The target is a ferritin/DPS domain-containing protein from unclassified Synechococcales.

Target sequence: MQVFYLEQTVDLLNQILSTHLAEVLRYTQYSLLASGYDKLSIANLFTELASESLRQAQAIGKILTAMNEQPKLAIPSFGEPMQQSVQEMSTQEMLLRSLHQERQALALNRALLQNAQKLNYHLEQLADSMLLHAEAKTRKLMYQLNEQEVSVCLSLSA

Starting minibinder sequence: MTQEERIFALLYQALLFLWEFSGGDDDDFDLFASALAGSLDDDALPEFDEIVSSARRRRRRFFAR

Co-folded model of the target and the binder:
């Protein structure tokens, strides 16, 4: 086992942890706003995504503890302007921004899997599971976006 | 369960996670709670303040043992 890969794995775990906590904040806000717009299916999607992000953060906390590491939170990203123009944001824009965020998270999870494969099988299985969950989030967002585009097209056929 | 109840239950669990994994740093907890409060309508703030207070009380009972 190489010290370099272990250090990189811990660094990636902390980056992904911070991403998930930022997603809890963002997706709960989007869910409440979507509920206010009476877009209940979109609100339910964001509540589901926020719940998944919290579960992944908890899983990472357990992994770091098992590695005798203290989680390092990037708290400044929580205090930055989450509120800026969010209250006027459409649900379509919420979905697009969330898809962009999840694609960036996928890159981190793929890097984690590559490093975990060089360390041990248990970490590899955990990283693979985390990547599967990240891919599922992306598919749910893309499906919801496609549903909105199809609905607009059908309304024009009269 | 209503969507709002699901959100508040989720936020409570997020706050408990921060107590467990922040090493007990009150500044990290306060910053996260502030960010969440900033995302809520004024009507939701009293209920959210109760959730934050509940998380703080649970931590105090843990350390008292």
């Amino acid at each position: 086992m190489q010290v370099f890969y272990l250090e990189q794995t811990v660094d990636l775990l902390n980056q992904i942890l911070s991403t998930h906590l930022a997603e809890v904040l963002r997706y709960t806000q989007y869910s409440l706003l979507a509920s206010g717009y009476d877009k209940l299916s979109i609100a339910n999607l964001f509540t589901e995504l926020a719940s998944e992000s919290l579960r992944q953060a908890q899983a990472i906390g357990k992994i770091l503890t098992a590695m005798n590491e203290q989680p390092k939170l990037a708290i400044p990203s929580f205090g930055e302007p989450m509120q800026q123009s969010v209250q006027e944001m459409s649900t379509q824009e919420m979905l697009l921004r969330s898809l962009h965020q999840e694609r960036q998270a996928l890159a981190l999870n793929r890097a984690l899997l590559q490093n975990a494969q060089k360390l041990n099988y248990h970490l590899e299985q955990l990283a693979d599971s985390m990547l599967l969950h990240a891919e599922a989030k992306t598919r749910k967002l893309m499906y919801q976006l496609n549903e909105q585009e199809v609905s607009v097209c059908l309304s024009l056929s009269a | 369960m209503t969507q709002e109840e699901r959100i508040f239950a989720l936020l409570y669990q997020a706050l408990l996670f921060l107590w467990e994994f922040s090493g007990g740093d009150d500044d990290d907890f306060d910053l996260f709670a502030s960010a969440l409060a900033g995302s809520l309508d004024d009507d939701a703030l009293p209920e959210f303040d109760e959730i934050v207070s509940s998380a703080r009380r649970r931590r105090r009972r843990f350390f008292a043992r």

All structures and outcomes here are computed predictions, not measurements, and real binding may differ.

Should the binder carry S39E, its predicted affinity falls below that of the parent, meaning the best design so far. S39, on the binder's second helix, rests against target Q29. With glutamate there, the mutant cannot be placed reliably on the target, so perhaps a longer, charged side chain is hard to accommodate.

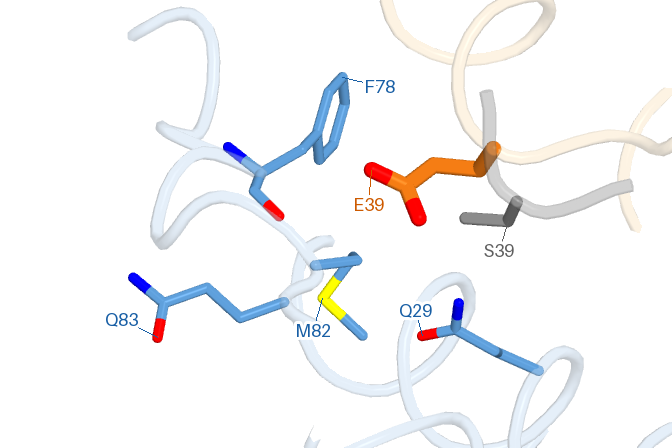
S39E near target Q29, F78, M82 and Q83, with the old side chain gray, the new one orange and target residues blue. Dashes in these pictures mark polar contacts in a single prediction; the text follows the consensus of the predictions, so the two can differ.

R6K with F17Y in the first helix: likely a poorer binder than the parent. Binder R6 hydrogen-bonds to target N44 and lies against T47, while F17 nestles among target L17, L21, A57 and Q58. Lysine offers fewer hydrogen-bonding options, and tyrosine brings a hydroxyl into largely nonpolar surroundings. The mutant's placement is uncertain, and either substitution could be responsible.

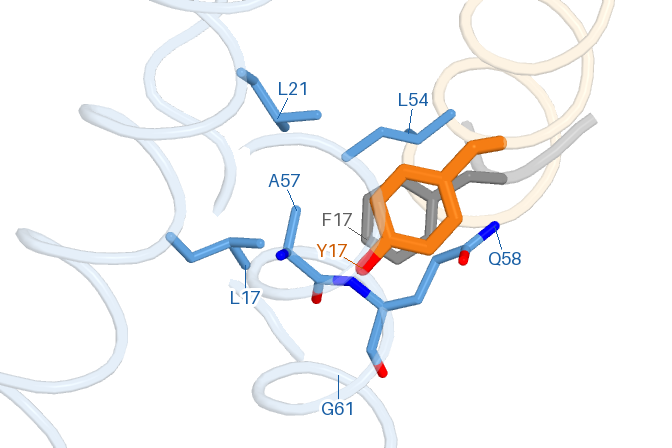
F17Y among target L17, L21, L54, A57, Q58 and G61.

So, the F21I mutant versus the parent: it is predicted to bind tighter. The phenylalanine, on the first helix, lies against target G61 and P71. Isoleucine keeps P71, trades G61 for L73 and gains a backbone hydrogen bond to Q70. A more compact hydrophobe may let the helix settle closer to this target loop. F21I is carried forward.

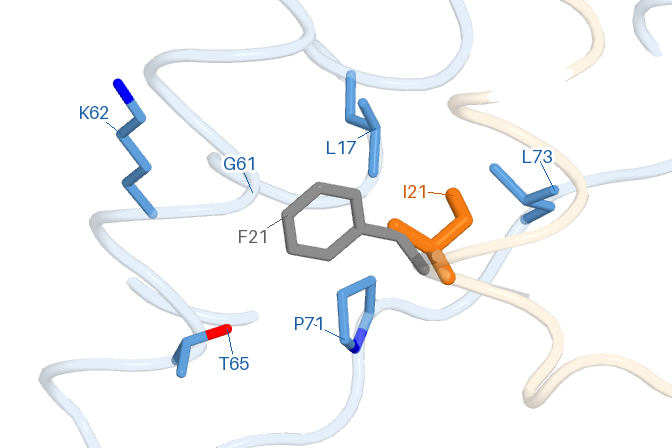
F21I beside target G61, P71 and L73.

Should the binder carry F17P, its modelled affinity drops sharply. The ring that spans target L17, L21, A57 and Q58 is gone, and no dependable pose emerges. Proline also lacks the amide hydrogen a helix needs, so it probably distorts the first helix as well.

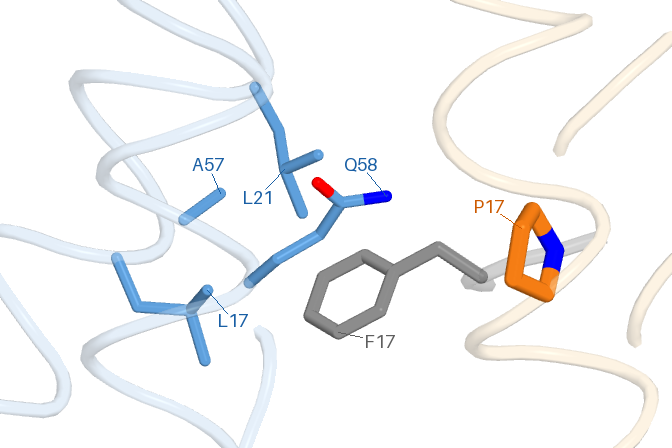
F17P laid onto the parent's pose, with target L17, L21, A57 and Q58.

L36H in the binder: likely far poorer than the parent. L36, on the second helix, makes a hydrophobic contact with target L25, whereas the histidine mutant has no trustworthy docking. A polar imidazole is presumably a poor partner for that leucine.

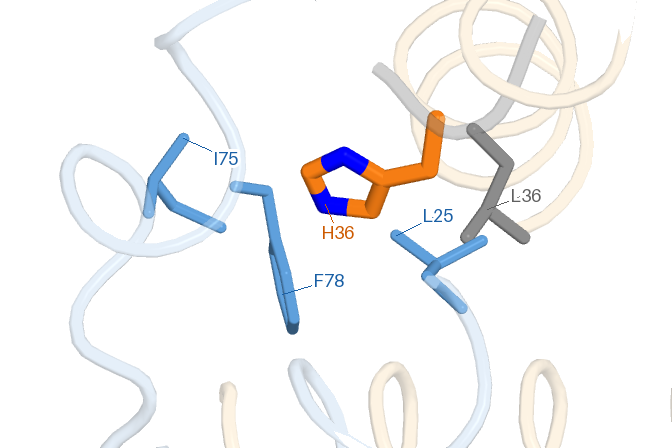
L36H laid onto the parent's pose, with target L25, I75 and F78.

The F32Y, L36S mutant, set against the parent, is predicted to bind much more weakly. Binder F32, also on the second helix, has no consistent target contact in this parent, while L36 again supplies the contact with target L25. The mutant's position is unresolved. Losing the leucine is a plausible cause, given the histidine result, but the tyrosine may contribute.

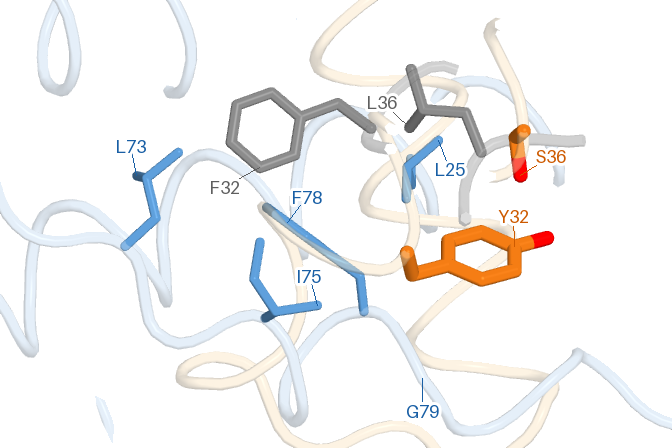
F32Y and L36S laid onto the parent's pose, with target L25, L73, I75 and F78.

Should the binder carry S39G, its predicted affinity rises. In this parent S39 makes a backbone hydrogen bond to target Q29, whereas glycine only grazes that residue, so the contacts do not explain the gain. Taken with the glutamate result, it suggests that this spot suits as little side chain as possible. S39G is kept.

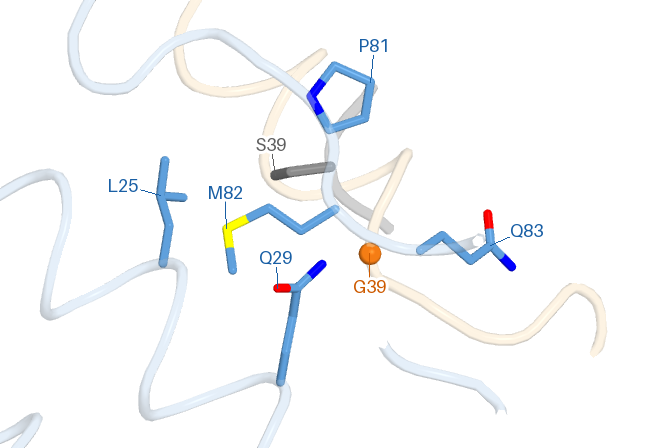
S39G near target L25, Q29, M82 and Q83.

I21E in the binder: likely a much poorer binder than the parent. Isoleucine covers target P71 and L73, but glutamate holds only L73. The binder shifts, and its E4, at the other end of the helix, loses target L32. A carboxylate probably pays too much to shed water against this nonpolar patch.

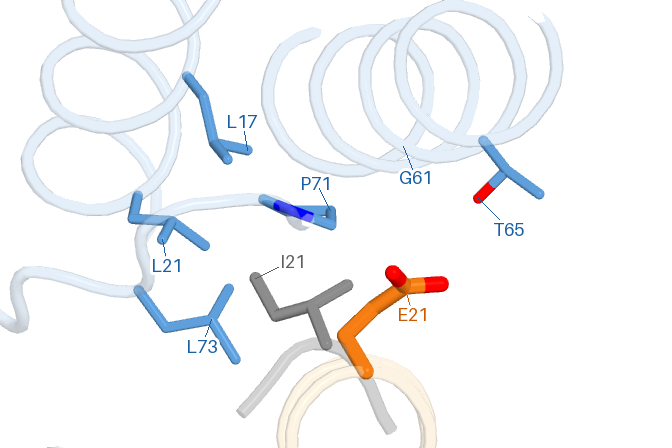
I21E beside target L17, L21, P71 and L73.

So, F17Y alone versus the parent: the mutant is computed to bind far more weakly. Tyrosine keeps target L21, A57 and Q58 and hydrogen-bonds to the A57 backbone, but gives up L17 and L54, which phenylalanine touches here. Binder Q3 gains a bond to the target A43 backbone, while E4 loses target L32. The hydroxyl seems to draw the ring out of its hydrophobic seat, at a cost the new bonds do not repay.

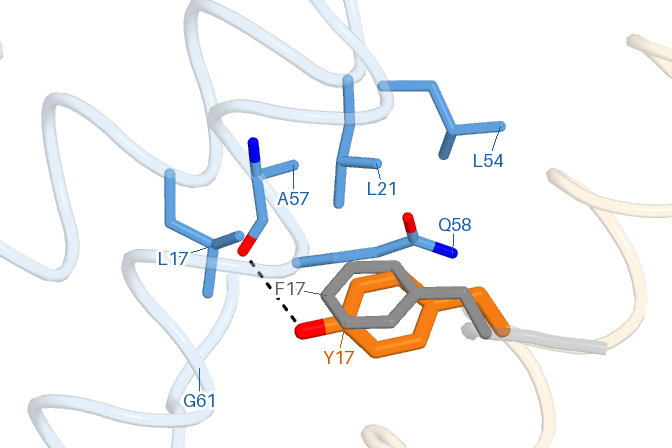
F17Y with target L17, L21, L54, A57 and Q58.

Should the binder carry L36F, its affinity is expected to increase. Leucine reaches only target L25. Phenylalanine adds T28, Q29 and L32, along with a backbone hydrogen bond to Q29. Nearby, binder D28 picks up target L73 and binder F32 picks up V24. The larger nonpolar ring apparently fills spare room and seats the second helix better. L36F joins the parent.

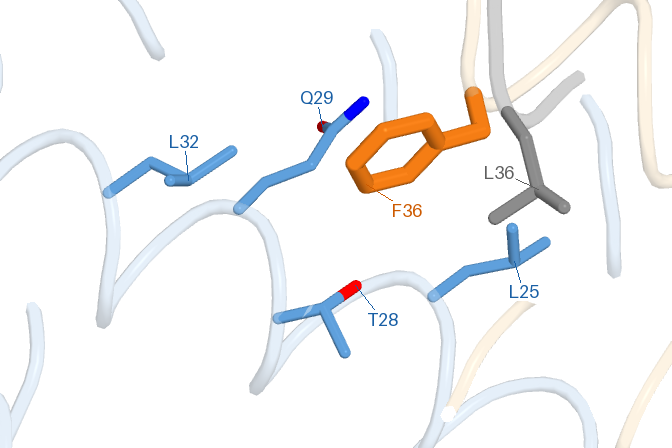
L36F against target L25, T28, Q29 and L32.

E4R with G38A: likely a better binder than the parent. Near the start of the first helix, arginine leans on target L32 just as glutamate does. On the second helix, G38 brushes target Q87 and alanine has no lasting contact. The contacts offer no explanation. Alanine may steady the helix, or the charge reversal may help, but the two cannot be separated. Both are carried forward.

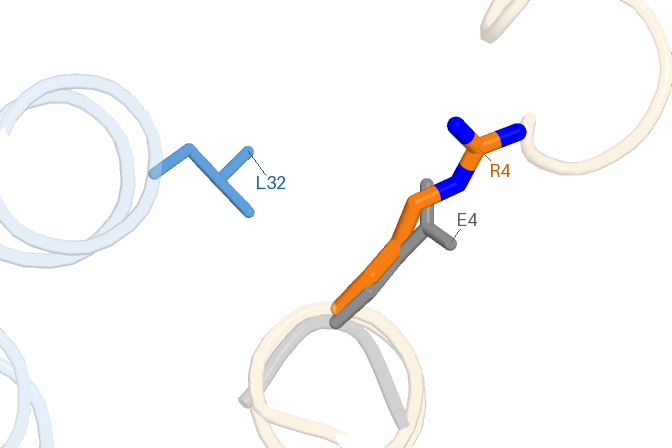
E4R beside target L32.

Next, the Q3A, F32Y mutant versus the parent: it is predicted to bind more weakly. Binder Q3 lies against target S35 and A43 and hydrogen-bonds to N44 and T47, none of which alanine maintains. Binder F32 now contacts target V24, L25 and F78, whereas tyrosine only skims F78. Each helix loses some grip, so neither substitution can take the blame alone.

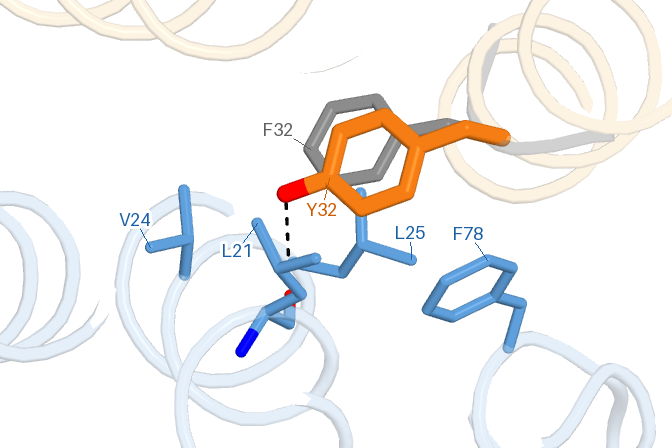
F32Y near target L21, V24, L25 and F78.

Should the binder carry I7L, its predicted affinity falls steeply. Both isomers, on the first helix, touch target T28, S31, L32 and T47, but their neighbors change. Binder Q3 loses target S35 while gaining a bond to the A43 backbone, R4 loses L32, and R6 loses its hydrogen bond to N44. Leucine's different branching probably nudges this end of the helix out of place.

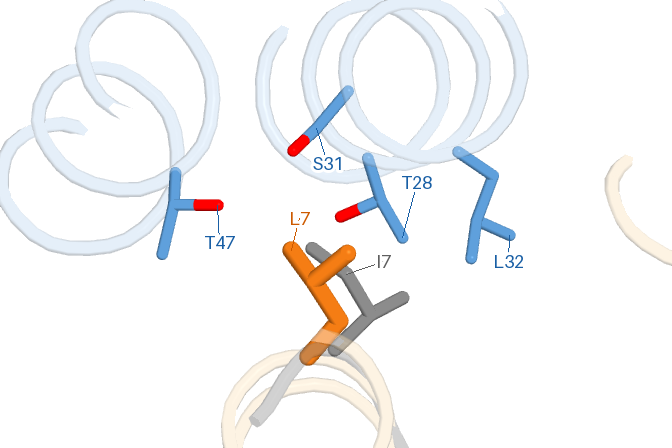
I7L among target T28, S31, L32 and T47.

F17V in the binder: likely far poorer than the parent. Of target L17, L21, A57 and Q58, valine retains only L21. Binder Q13 and A14 pick up target L54 and V24, respectively, and the contacts of Q3, R4 and R6 change just as with I7L. Hydrophobicity alone seems insufficient without the reach of the ring.

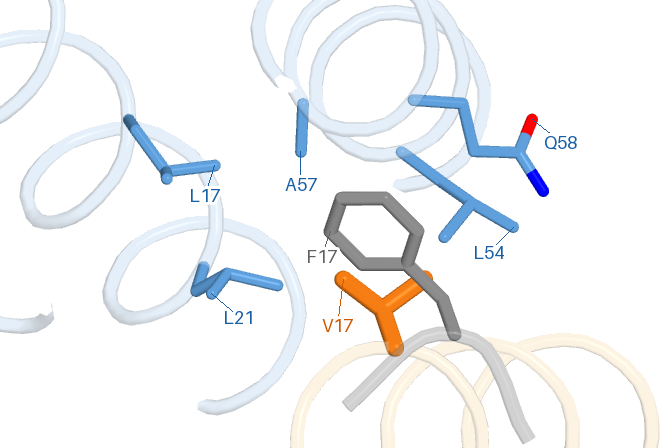
F17V with target L17, L21, L54, A57 and Q58.

So, the I7Y mutant versus the parent: it is modelled as binding much more weakly. Isoleucine fits among target T28, S31, L32 and T47, while tyrosine leaves the binder without a convincing pose. A site sensitive even to leucine's shape probably has no room for a phenol ring.

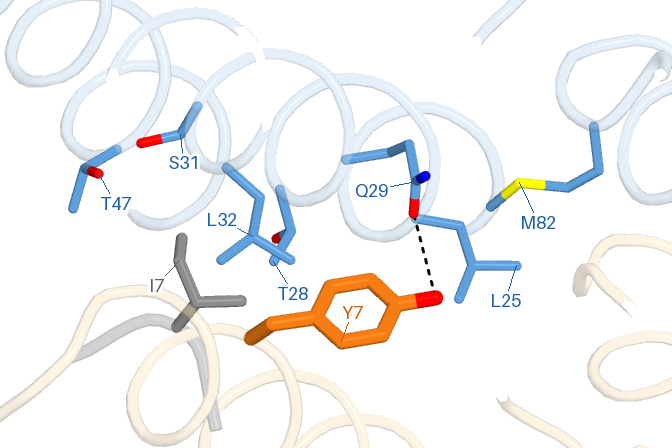
I7Y near target T28, S31, L32 and T47.

Should the binder carry L11F, its predicted affinity holds about steady. This first-helix position swaps a contact with target T28 for one with L25, while binder F32 gains target L21 and binder A35 gains L25. The ring appears to rearrange the hydrophobic packing without improving it, and the parent keeps L11.

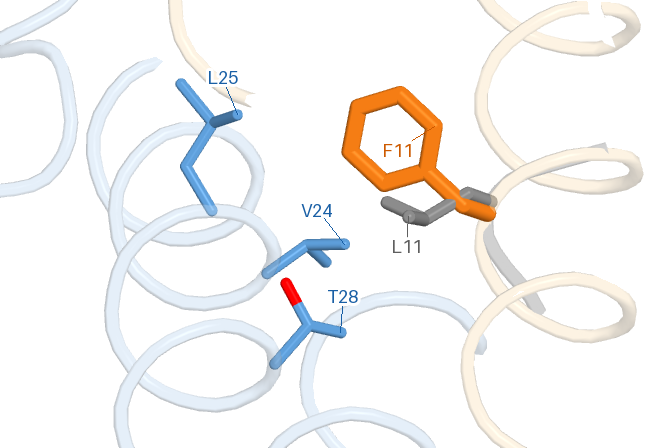
L11F beside target V24, L25 and T28.

F17N in the binder: likely much poorer than the parent. A short polar amide replaces the ring among target L17, L21, A57 and Q58, and no reliable arrangement of the complex is found. Asparagine presumably offers neither the bulk nor the nonpolar surface this pocket needs.

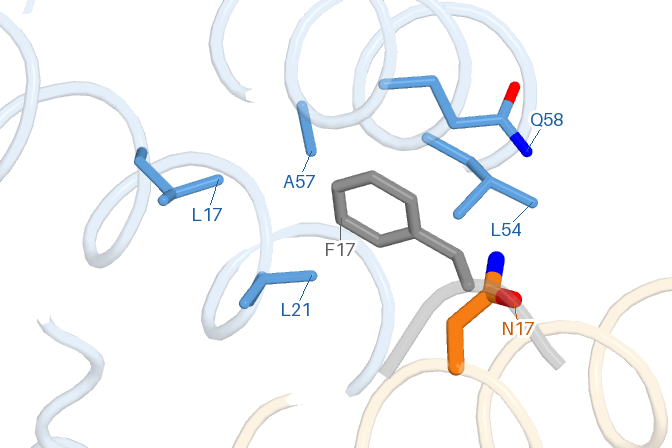
F17N with target L17, L21, L54, A57 and Q58.

The L10F mutant, compared with the parent, is expected to bind far more weakly. On the first helix, phenylalanine keeps leucine's contacts with target A50, S51 and L54 and adds V24. Binder F17 and I21 also gain target L54 and L17, respectively. However, binder Q3 loses target A43, I7 loses T47, and I21 loses its backbone bond to Q70. The extra bulk may lever the helix enough to loosen both ends.

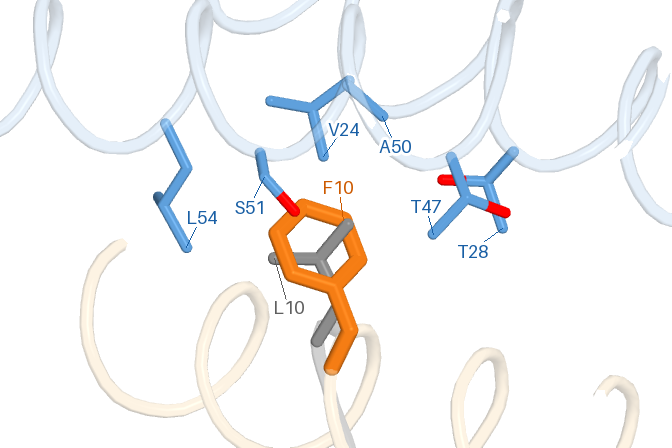
L10F against target V24, A50, S51 and L54.

Should the binder carry Q3A with L11Y, its predicted affinity falls. Alanine gives up glutamine's hydrogen bonds to target N44 and T47 and its contact with A43, merely brushing S35. Tyrosine keeps leucine's contact with target T28 and adds a hydrogen bond to it. Binder F32 gains target L21, but R4, I7 and F36 lose target L32, S31 and T28, respectively. Both mutants containing Q3A decline, which casts suspicion on it, though it is never tested alone.

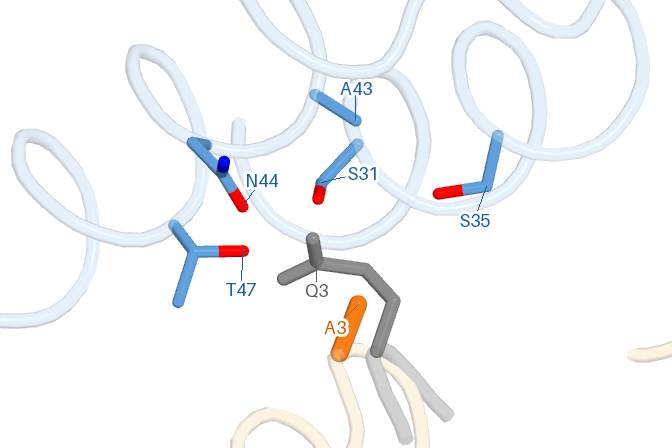
Q3A near target S35, A43, N44 and T47.

The best design overall carries E4R, F21I, L36F, G38A and S39G. It is predicted to bind far better than the starting design, with a confidently modelled interface.

Final binder sequence: MTQRERIFALLYQALLFLWEISGGDDDDFDLFASAFAAGLDDDALPEFDEIVSSARRRRRRFFAR

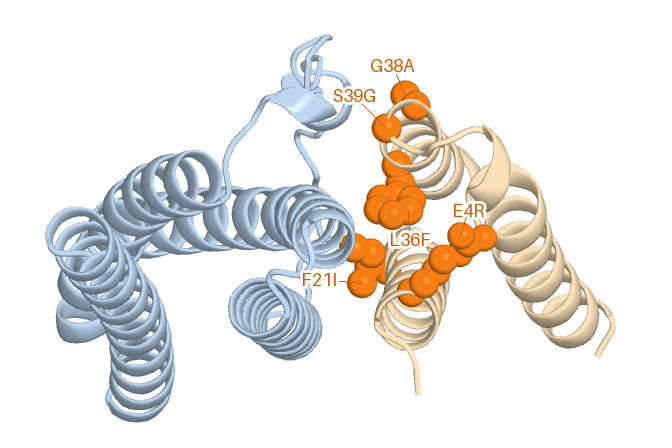
The final complex, with the target pale blue, the binder pale orange and side chains that differ from the start as orange spheres.

Against this target, the predictions favor a closely fitted row of hydrophobic side chains on the binder's first helix. Position 17 wants phenylalanine against target L17, L21, A57 and Q58, with tyrosine, valine, asparagine and proline all faring much worse. Position 7 wants isoleucine among target T28, S31, L32 and T47, and position 10 prefers leucine to phenylalanine over A50, S51 and L54. Position 21 suits a compact hydrophobe against target P71 and L73, while position 11 accepts leucine or phenylalanine. Binder Q3 and R6 supply hydrogen bonds around target N44 and T47 and look worth keeping, although each is changed only alongside another substitution.

On the second helix, the predictions favor phenylalanine at 36 against target L25, T28 and Q29, and glycine at 39. More tentatively, they favor keeping F32 against target V24, L25 and F78, and taking R4 and A38 as a pair. The things to avoid are polar or charged groups at binder positions 17, 21 and 36, glutamate at 39, and extra bulk at 7 and 10. In these models, a new contact or hydrogen bond is worth little if it disturbs the fit along the rest of the helix.